The starting design was an 83-residue minibinder that lay against a RidA family protein from Alphaproteobacteria, using its second and third helices and the loop between them. All structures and binding outcomes described here were inferred by computation, and none came from measurement.

Target sequence: MHRKIRPAELRTNPNYSHGIEVAPGNRFLAVAGQTGQRPDGSVPDGIAAQADLAWANVLTVLRETGMGPEHIVHYTSYIVSGVDTGPYDEARLRHLGAARPASTKIIVAGLARPELLCEVQAFAAAPVGTEEPVV

Starting binder sequence: SLMEKQFLAKVRVLVEEAFEEFKDKIPDAKALKAKVLDETQDGFAELEVEFEVWSPSLGEKLQDEMKKMIADIVDEHDRRVNN

Folding the sequences together gives this model.
Amino acid sequence: MHRKIRPAELRTNPNYSHGIEVAPGNRFLAVAGQTGQRPDGSVPDGIAAQADLAWANVLTVLRETGMGPEHIVHYTSYIVSGVDTGPYDEARLRHLGAARPASTKIIVAGLARPELLCEVQAFAAAPVGTEEPVV
Amino acid sequence: SLMEKQFLAKVRVLVEEAFEEFKDKIPDAKALKAKVLDETQDGFAELEVEFEVWSPSLGEKLQDEMKKMIADIVDEHDRRVNN
């Protein structure tokens, strides 16, 4: 478990930690931005379905290296302007479970494809030797 | 709702355990409230999983109720100690 940093001088936010400290002896994973795309490239209608799939895709990348949401250090949420953020936030919390990584949320004018409504990039870390993939 | 009452009953256990651990270590009431709040966050998140609290607005409401609970317990303690 990485150390959650919650300074008393900063406002407490239940949805994220102000920092996550990673000690020596951890392997690092950068998760490329995930969108609400299915393997065939199709995109479901609406932010609720896209957010659920984007987060599921993040978790899929984590699982390839023996990681879970508790190993996420920081994630950034990109949400297209005008989109209702409520269903995105609900999907995020559901996929994170009890994990509270550091977080940034940004409203953007658009994403790489016009039908995409959200994107999530993440960085994760786990102790060396924790379910490392066979190479 | 009944779910919220059951959730908050479990939160009270977390709060009381943290309060008992730190009440004699932290004399300043503001600092004690902050410490108890911080110490209960991991357990609160686990309760959110248990009760499937996936609405951020419901989570914030329940956090506010926990903060009130902490303030009540710590302020009562402070009045008793500083009688």

In the binder's second helix, Asp38 formed a salt bridge with target Arg6, Asp42 with target Lys4 and Arg6, and Glu48 with target Arg100. Leu37 rested on target Thr12, Gln41 on target Arg6, Ala45 on target Ala98, and Val49 on target Gly97 and Ala98. Binder Trp54, in the loop, covered target Leu93 and Arg94. In the third helix, Pro56 met target Asp89 and Leu93, while Glu60 and Gln63 lay against target Pro14. Each variant carried mutations in the binder and was compared with the baseline, the best design up to that point.

Mutation of glutamine 41 to methionine and glycine 59 to alanine was predicted to be highly beneficial for binding. Met41 kept the contact with target Arg6 and also reached Thr12 and Pro14. Ala59, in the third helix, touched target Pro14 where glycine had made no steady contact, and binder Phe44 settled on the same ring. Added nonpolar cover for this proline plausibly helped, although neither mutation was tested alone. This variant became the baseline.

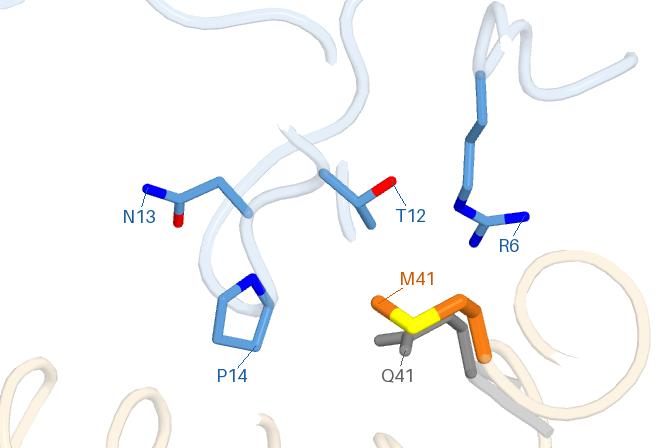
Glutamine 41 to methionine beside target Arg6, Thr12, Asn13 and Pro14, with the old side chain gray, the new one orange and target residues blue. These views use one predicted model apiece and draw its polar contacts as dashes; the discussion ignores those that don't recur across predictions.

Once proline 56 to glutamine and glutamate 60 to phenylalanine were introduced, the modelled interaction weakened sharply. Gln56 hydrogen-bonded to target Asn15, Asp89 and Arg92 but left Leu93. Phe60 lay on target Arg11, Asn13 and Pro14, giving up the glutamate's hydrogen bond to Asn15, and binder Phe44 lost Pro14. The new polar contacts apparently did not repay the lost packing.

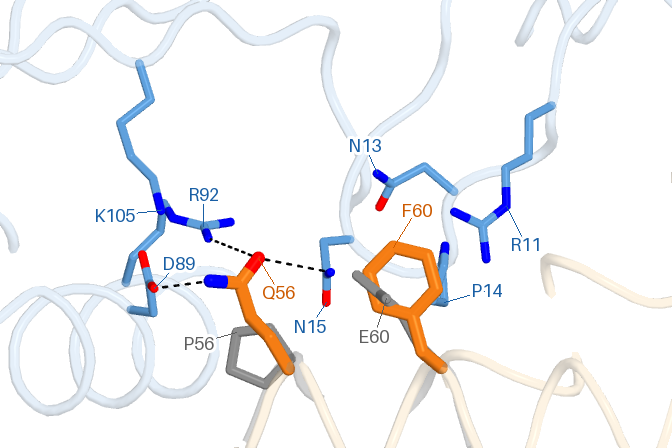
Proline 56 to glutamine and glutamate 60 to phenylalanine, with target Arg11, Asn13, Pro14, Asn15, Asp89 and Arg92.

With aspartate 42 changed to asparagine and phenylalanine 44 to tyrosine, the binder was expected to grip the target far more loosely than the baseline did. It could not be placed reliably. Asparagine removed the charge that paired with target Lys4 and Arg6, and tyrosine added a hydroxyl to the ring that had met target Pro14. Either could have been responsible.

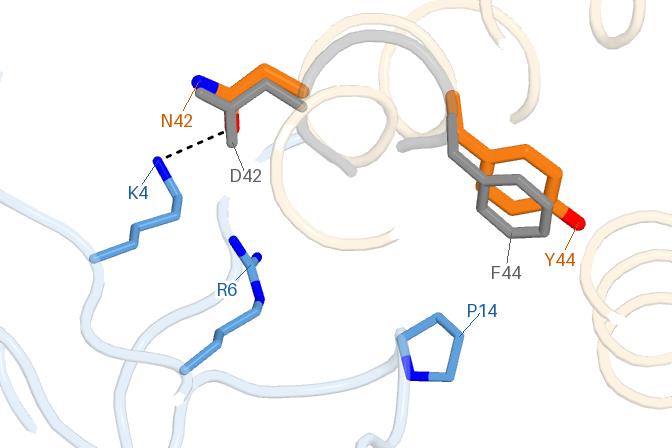
Aspartate 42 to asparagine and phenylalanine 44 to tyrosine, with target Lys4, Arg6 and Pro14.

For the variant carrying valine 49 to glycine and lysine 67 to glutamate, the computed association was disfavored relative to the baseline. Gly49 lost the valine's packing on target Gly97 and Ala98, and glycine also tends to destabilize helices. In the third helix, Lys67 had only grazed target Thr12 and Glu67 made no lasting contact, so the missing valine seemed the likelier cause.

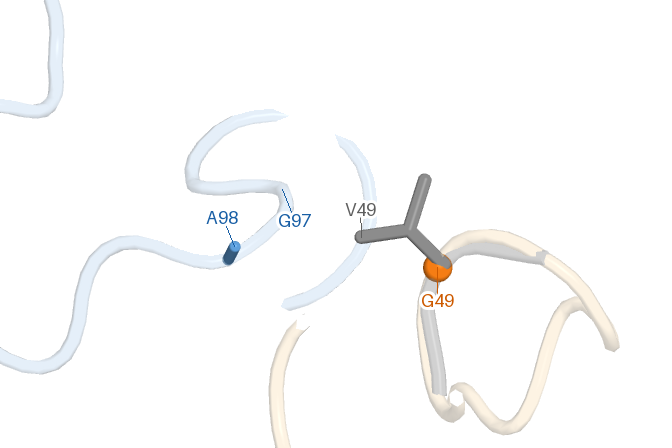
Valine 49 to glycine, with target Gly97 and Ala98.

Mutation of aspartate 38 to glutamate and lysine 67 to arginine gave looser predicted binding. Despite keeping its charge, the longer Glu38 lost the salt bridge to target Arg6. Arg67 hydrogen-bonded to the backbone of target Thr12 but brought its positive charge close to target Arg11, and binder Leu37 came away from Thr12. Both substitutions may therefore have worsened the electrostatic fit.

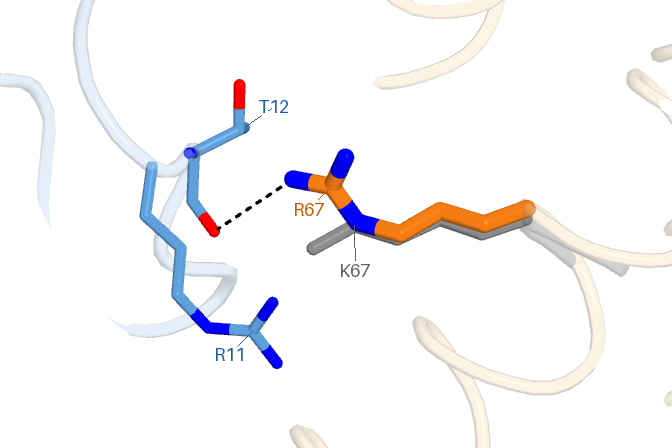
Lysine 67 to arginine, with target Arg11 and Thr12.

Serine 55 to tyrosine was evaluated next, and the variant was computed to bind more weakly than the baseline. Both side chains at this loop position merely brushed target Leu93, so the larger ring added little, although binder Pro56 gained contact with target Asn15. The contacts did not explain the decline.

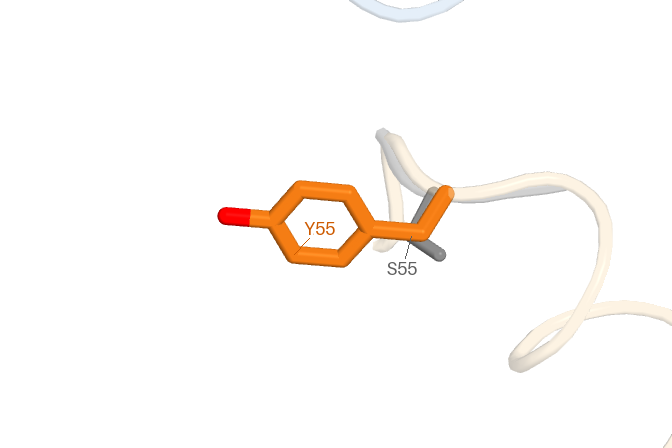
Serine 55 to tyrosine, with no target residue near enough to be drawn.

Mutation of aspartate 42 to serine was predicted to be strongly detrimental, and no dependable binding arrangement emerged. A short, neutral serine cannot form the aspartate's salt bridges with target Lys4 and Arg6. As the only change, it suggested that this charge pairing anchored the binder, consistent with the earlier asparagine variant.

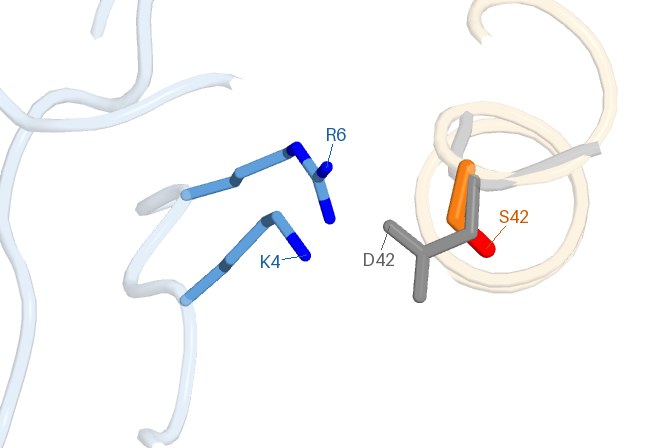
Aspartate 42 to serine, laid onto the earlier design's pose, with target Lys4 and Arg6.

After tryptophan 54 to phenylalanine and alanine 59 to serine were introduced, the modelled interaction persisted at about the same strength. Phe54 covered target Glu90, Leu93 and Arg94 as tryptophan had, suggesting that a smaller ring sufficed. Ser59 traded packing on target Pro14 for a hydrogen bond to Asn15, which may have offset the departure of binder Met41 and Phe44 from that proline. The baseline was retained.

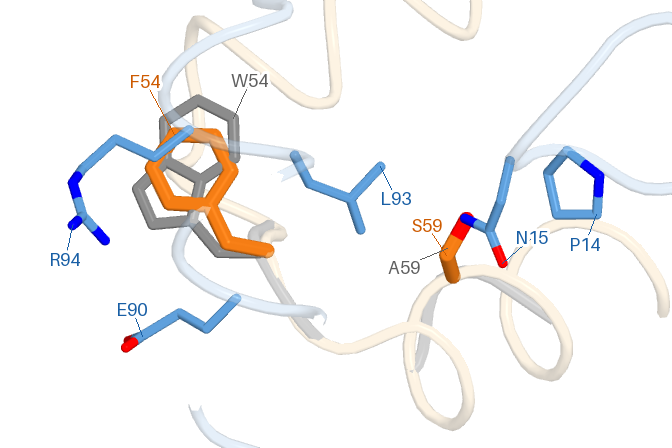
Tryptophan 54 to phenylalanine and alanine 59 to serine, with target Pro14, Asn15, Glu90, Leu93 and Arg94.

With leucine 37 changed to serine and proline 56 to glutamine, the expected grip was much looser, and the binder's position became uncertain. The mutations removed the leucine that lay on target Thr12 and the proline that met target Asp89 and Leu93. Losing nonpolar contact on both helices was a plausible cause, but their shares could not be separated.

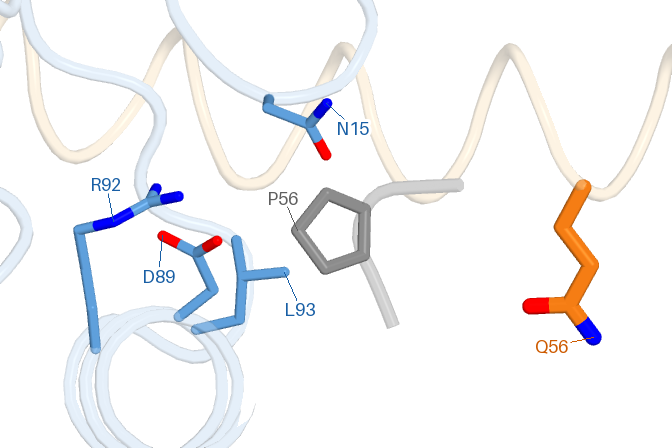
Proline 56 to glutamine, laid onto the earlier design's pose, with target Asn15, Asp89, Arg92 and Leu93.

For the variant carrying alanine 59 to valine, the predicted association was heavily disfavored. Val59 left target Pro14 and only skimmed Asn15 and Leu93. The disturbance spread, as binder Phe44, Ala45 and Pro56 lost target Pro14, Arg100 and Leu93, respectively. Valine branches right beside the backbone and probably fitted poorly in a space that had accepted alanine and serine.

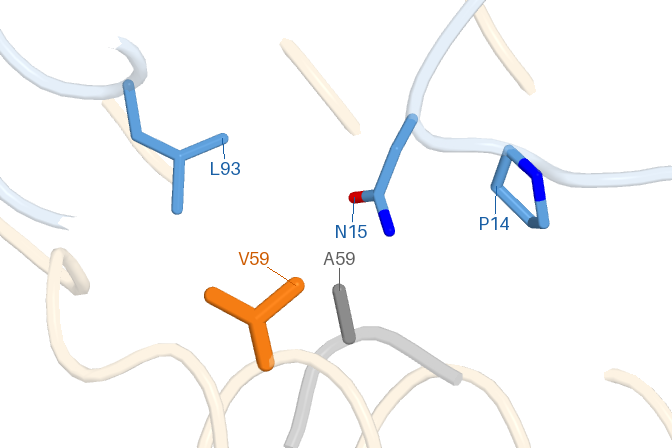
Alanine 59 to valine, with target Pro14, Asn15 and Leu93.

Mutation of methionine 41 to aspartate and valine 49 to phenylalanine gave far looser computed binding, with no trustworthy placement of the binder. A short, charged aspartate was presumably a poor substitute for the methionine spanning target Arg6, Thr12 and Pro14. Phenylalanine may also have been too bulky to lie against target Gly97 and Ala98.

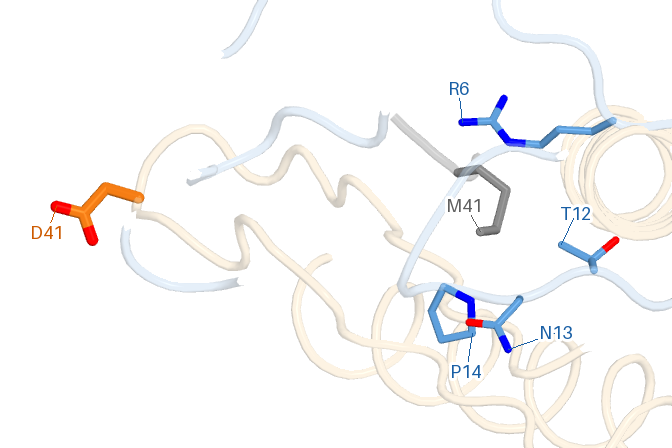
Methionine 41 to aspartate, laid onto the earlier design's pose, with target Arg6, Thr12, Asn13 and Pro14.

Phenylalanine 44 to histidine and glutamine 63 to leucine were evaluated together, and the variant was predicted to bind much more weakly. Its orientation on the target was unresolved. Both original residues had touched target Pro14, and Gln63 had also met Thr12. A more polar ring or a branched leucine could have disrupted this cluster.

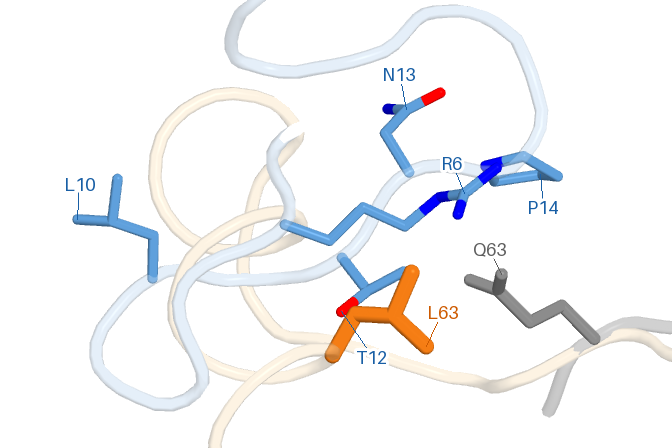
Glutamine 63 to leucine, laid onto the earlier design's pose, with target Arg6, Leu10, Thr12, Asn13 and Pro14.

Mutation of alanine 59 to asparagine and glutamine 63 to phenylalanine was predicted to be roughly neutral. Asn59 stayed on target Pro14 and hydrogen-bonded to Asn15, while Phe63 preserved the glutamine's contacts with target Thr12 and Pro14. However, binder Met41 and Phe44 lost Pro14, and Pro56 lost target Leu93. Gains and losses seemed to cancel, and the baseline stood. The tolerance of asparagine suggested that valine's drawback was shape more than size.

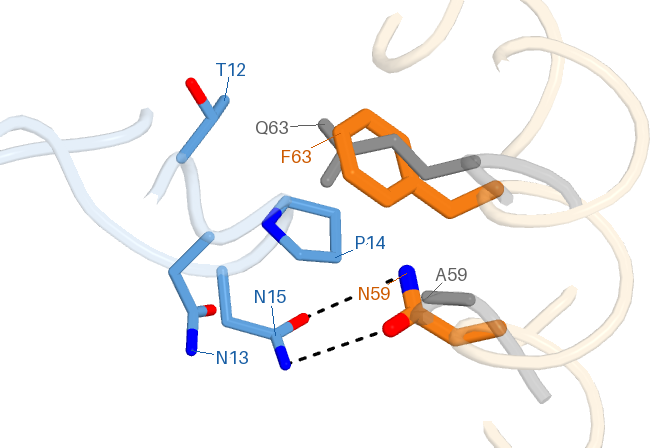
Alanine 59 to asparagine and glutamine 63 to phenylalanine, with target Thr12, Asn13, Pro14 and Asn15.

Once phenylalanine 44 to leucine was introduced, the modelled interaction weakened. Leu44 did not hold target Pro14, binder Glu60 also lost that proline, and Pro56 slipped from target Leu93. Aromatic faces pack well against proline rings, and hydrophobicity alone appeared insufficient here.

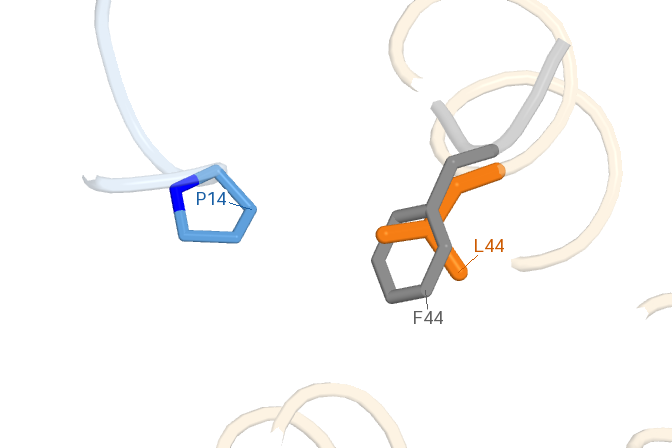
Phenylalanine 44 to leucine, with target Pro14.

With aspartate 42 and alanine 45 both changed to glutamine, the binder was expected to hold the target far more loosely, and no well-defined complex was obtained. The charge facing target Lys4 and Arg6 was again removed, which alone could have accounted for the result. Any crowding of target Ala98 and Arg100 by the larger Gln45 could not be judged separately.

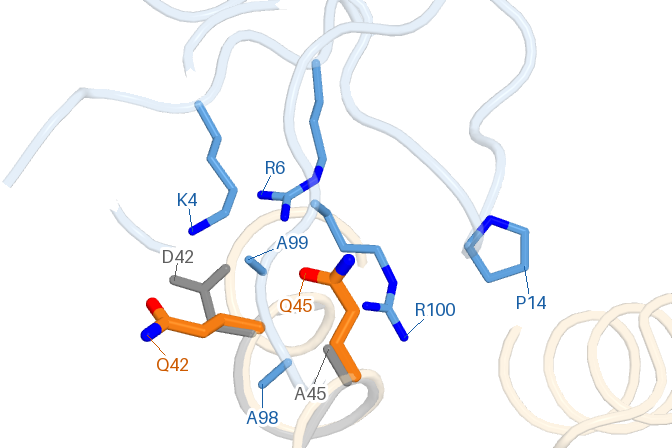
Aspartate 42 and alanine 45 to glutamine, laid onto the earlier design's pose, with target Lys4, Arg6, Pro14, Ala98 and Arg100.

For the variant carrying leucine 37 to phenylalanine and proline 56 to tyrosine, the computed association was strongly disfavored. Phe37 still lay on target Thr12, but binder Met41 lost that residue and Phe44 lost target Pro14. Tyr56 hydrogen-bonded to target Asn13 and rested on Asn15 and Asp89, abandoning Leu93 as glutamine had. The compact proline, which also suits the start of a helix, seemed the better fit, although it was never replaced alone.

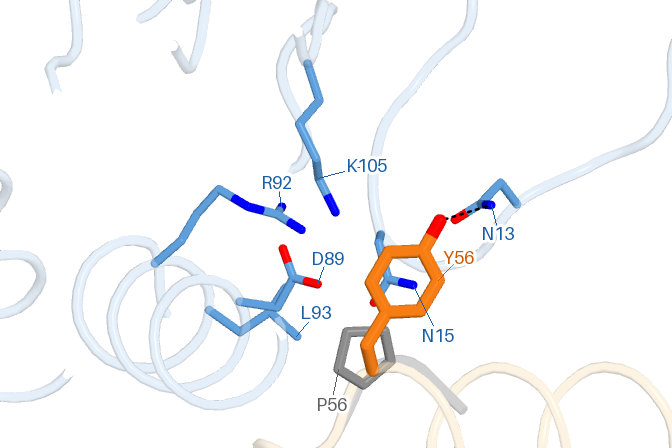
Proline 56 to tyrosine, with target Asn13, Asn15, Asp89, Arg92 and Leu93.

Mutation of tryptophan 54 to tyrosine and serine 57 to asparagine gave tighter predicted binding. Tyr54 kept the aromatic cover over target Glu90, Leu93 and Arg94, while position 57, in the third helix, made no steady target contact before or after. Binder Lys67 gained a hydrogen bond to the backbone of target Thr12, and Met41 lost target Pro14. These shifts did not clearly explain the gain. Both mutations were carried into the new baseline.

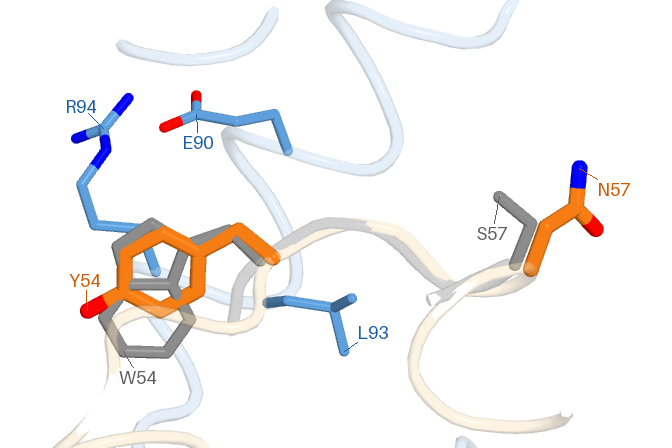
Tryptophan 54 to tyrosine and serine 57 to asparagine, with target Glu90, Leu93 and Arg94.

Glutamate 48 to methionine was then evaluated, and the variant was computed to bind more strongly than the baseline. Met48 replaced the salt bridge to target Arg100 with packing against that residue. Binder Met41 regained target Pro14 and Gln63 met target Thr12, while Lys67 lost its hydrogen bond. Arginine offers a sizable nonpolar stem, and covering it may have been worth more than an ion pair competing with water. The mutation was kept.

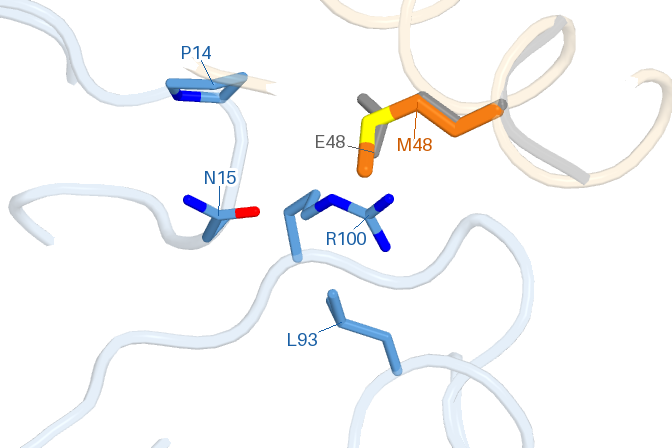
Glutamate 48 to methionine, with target Pro14, Asn15, Leu93 and Arg100.

This variant was the best design overall, combining Met41, Met48, Tyr54, Asn57 and Ala59. It was predicted to bind far better than the starting design, with a confidently modelled interface.

Final binder sequence: SLMEKQFLAKVRVLVEEAFEEFKDKIPDAKALKAKVLDETMDGFAELMVEFEVYSPNLAEKLQDEMKKMIADIVDEHDRRVNN

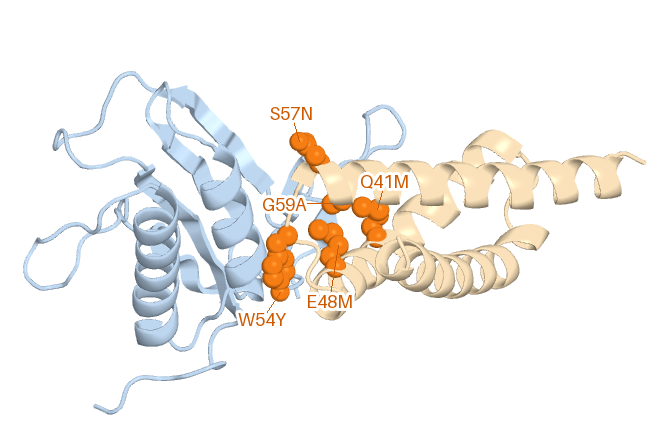
The final complex, with the target pale blue, the binder pale orange and side chains that differ from the start shown as orange spheres.

Taken together, the predictions favored a binder that paired charges with target Lys4 and Arg6 and enclosed target Pro14. The clearest requirement was Asp42, since every variant that neutralized it lost a defined placement. Aspartate at 38 supported the pairing with Arg6. Around Pro14, the favored binder residues were methionine at 41, phenylalanine at 44 and alanine at 59, backed by Glu60 and Gln63. Serine and asparagine at 59 were tolerated in paired mutations.

Elsewhere, the predictions favored a compact proline at binder position 56 against target Asp89 and Leu93, and an aromatic ring at 54 over target Glu90, Leu93 and Arg94, with tyrosine in the best design. The target stretch from Gly97 to Arg100 was best matched by Ala45, Val49 and Met48. Valine at 59, leucine at 44 and tyrosine at 55 were each disfavored on their own. On the weaker evidence of paired mutations, so were replacing Leu37 or Pro56, putting aspartate at 41, using glycine or phenylalanine at 49, and placing arginine at 67 beside target Arg11.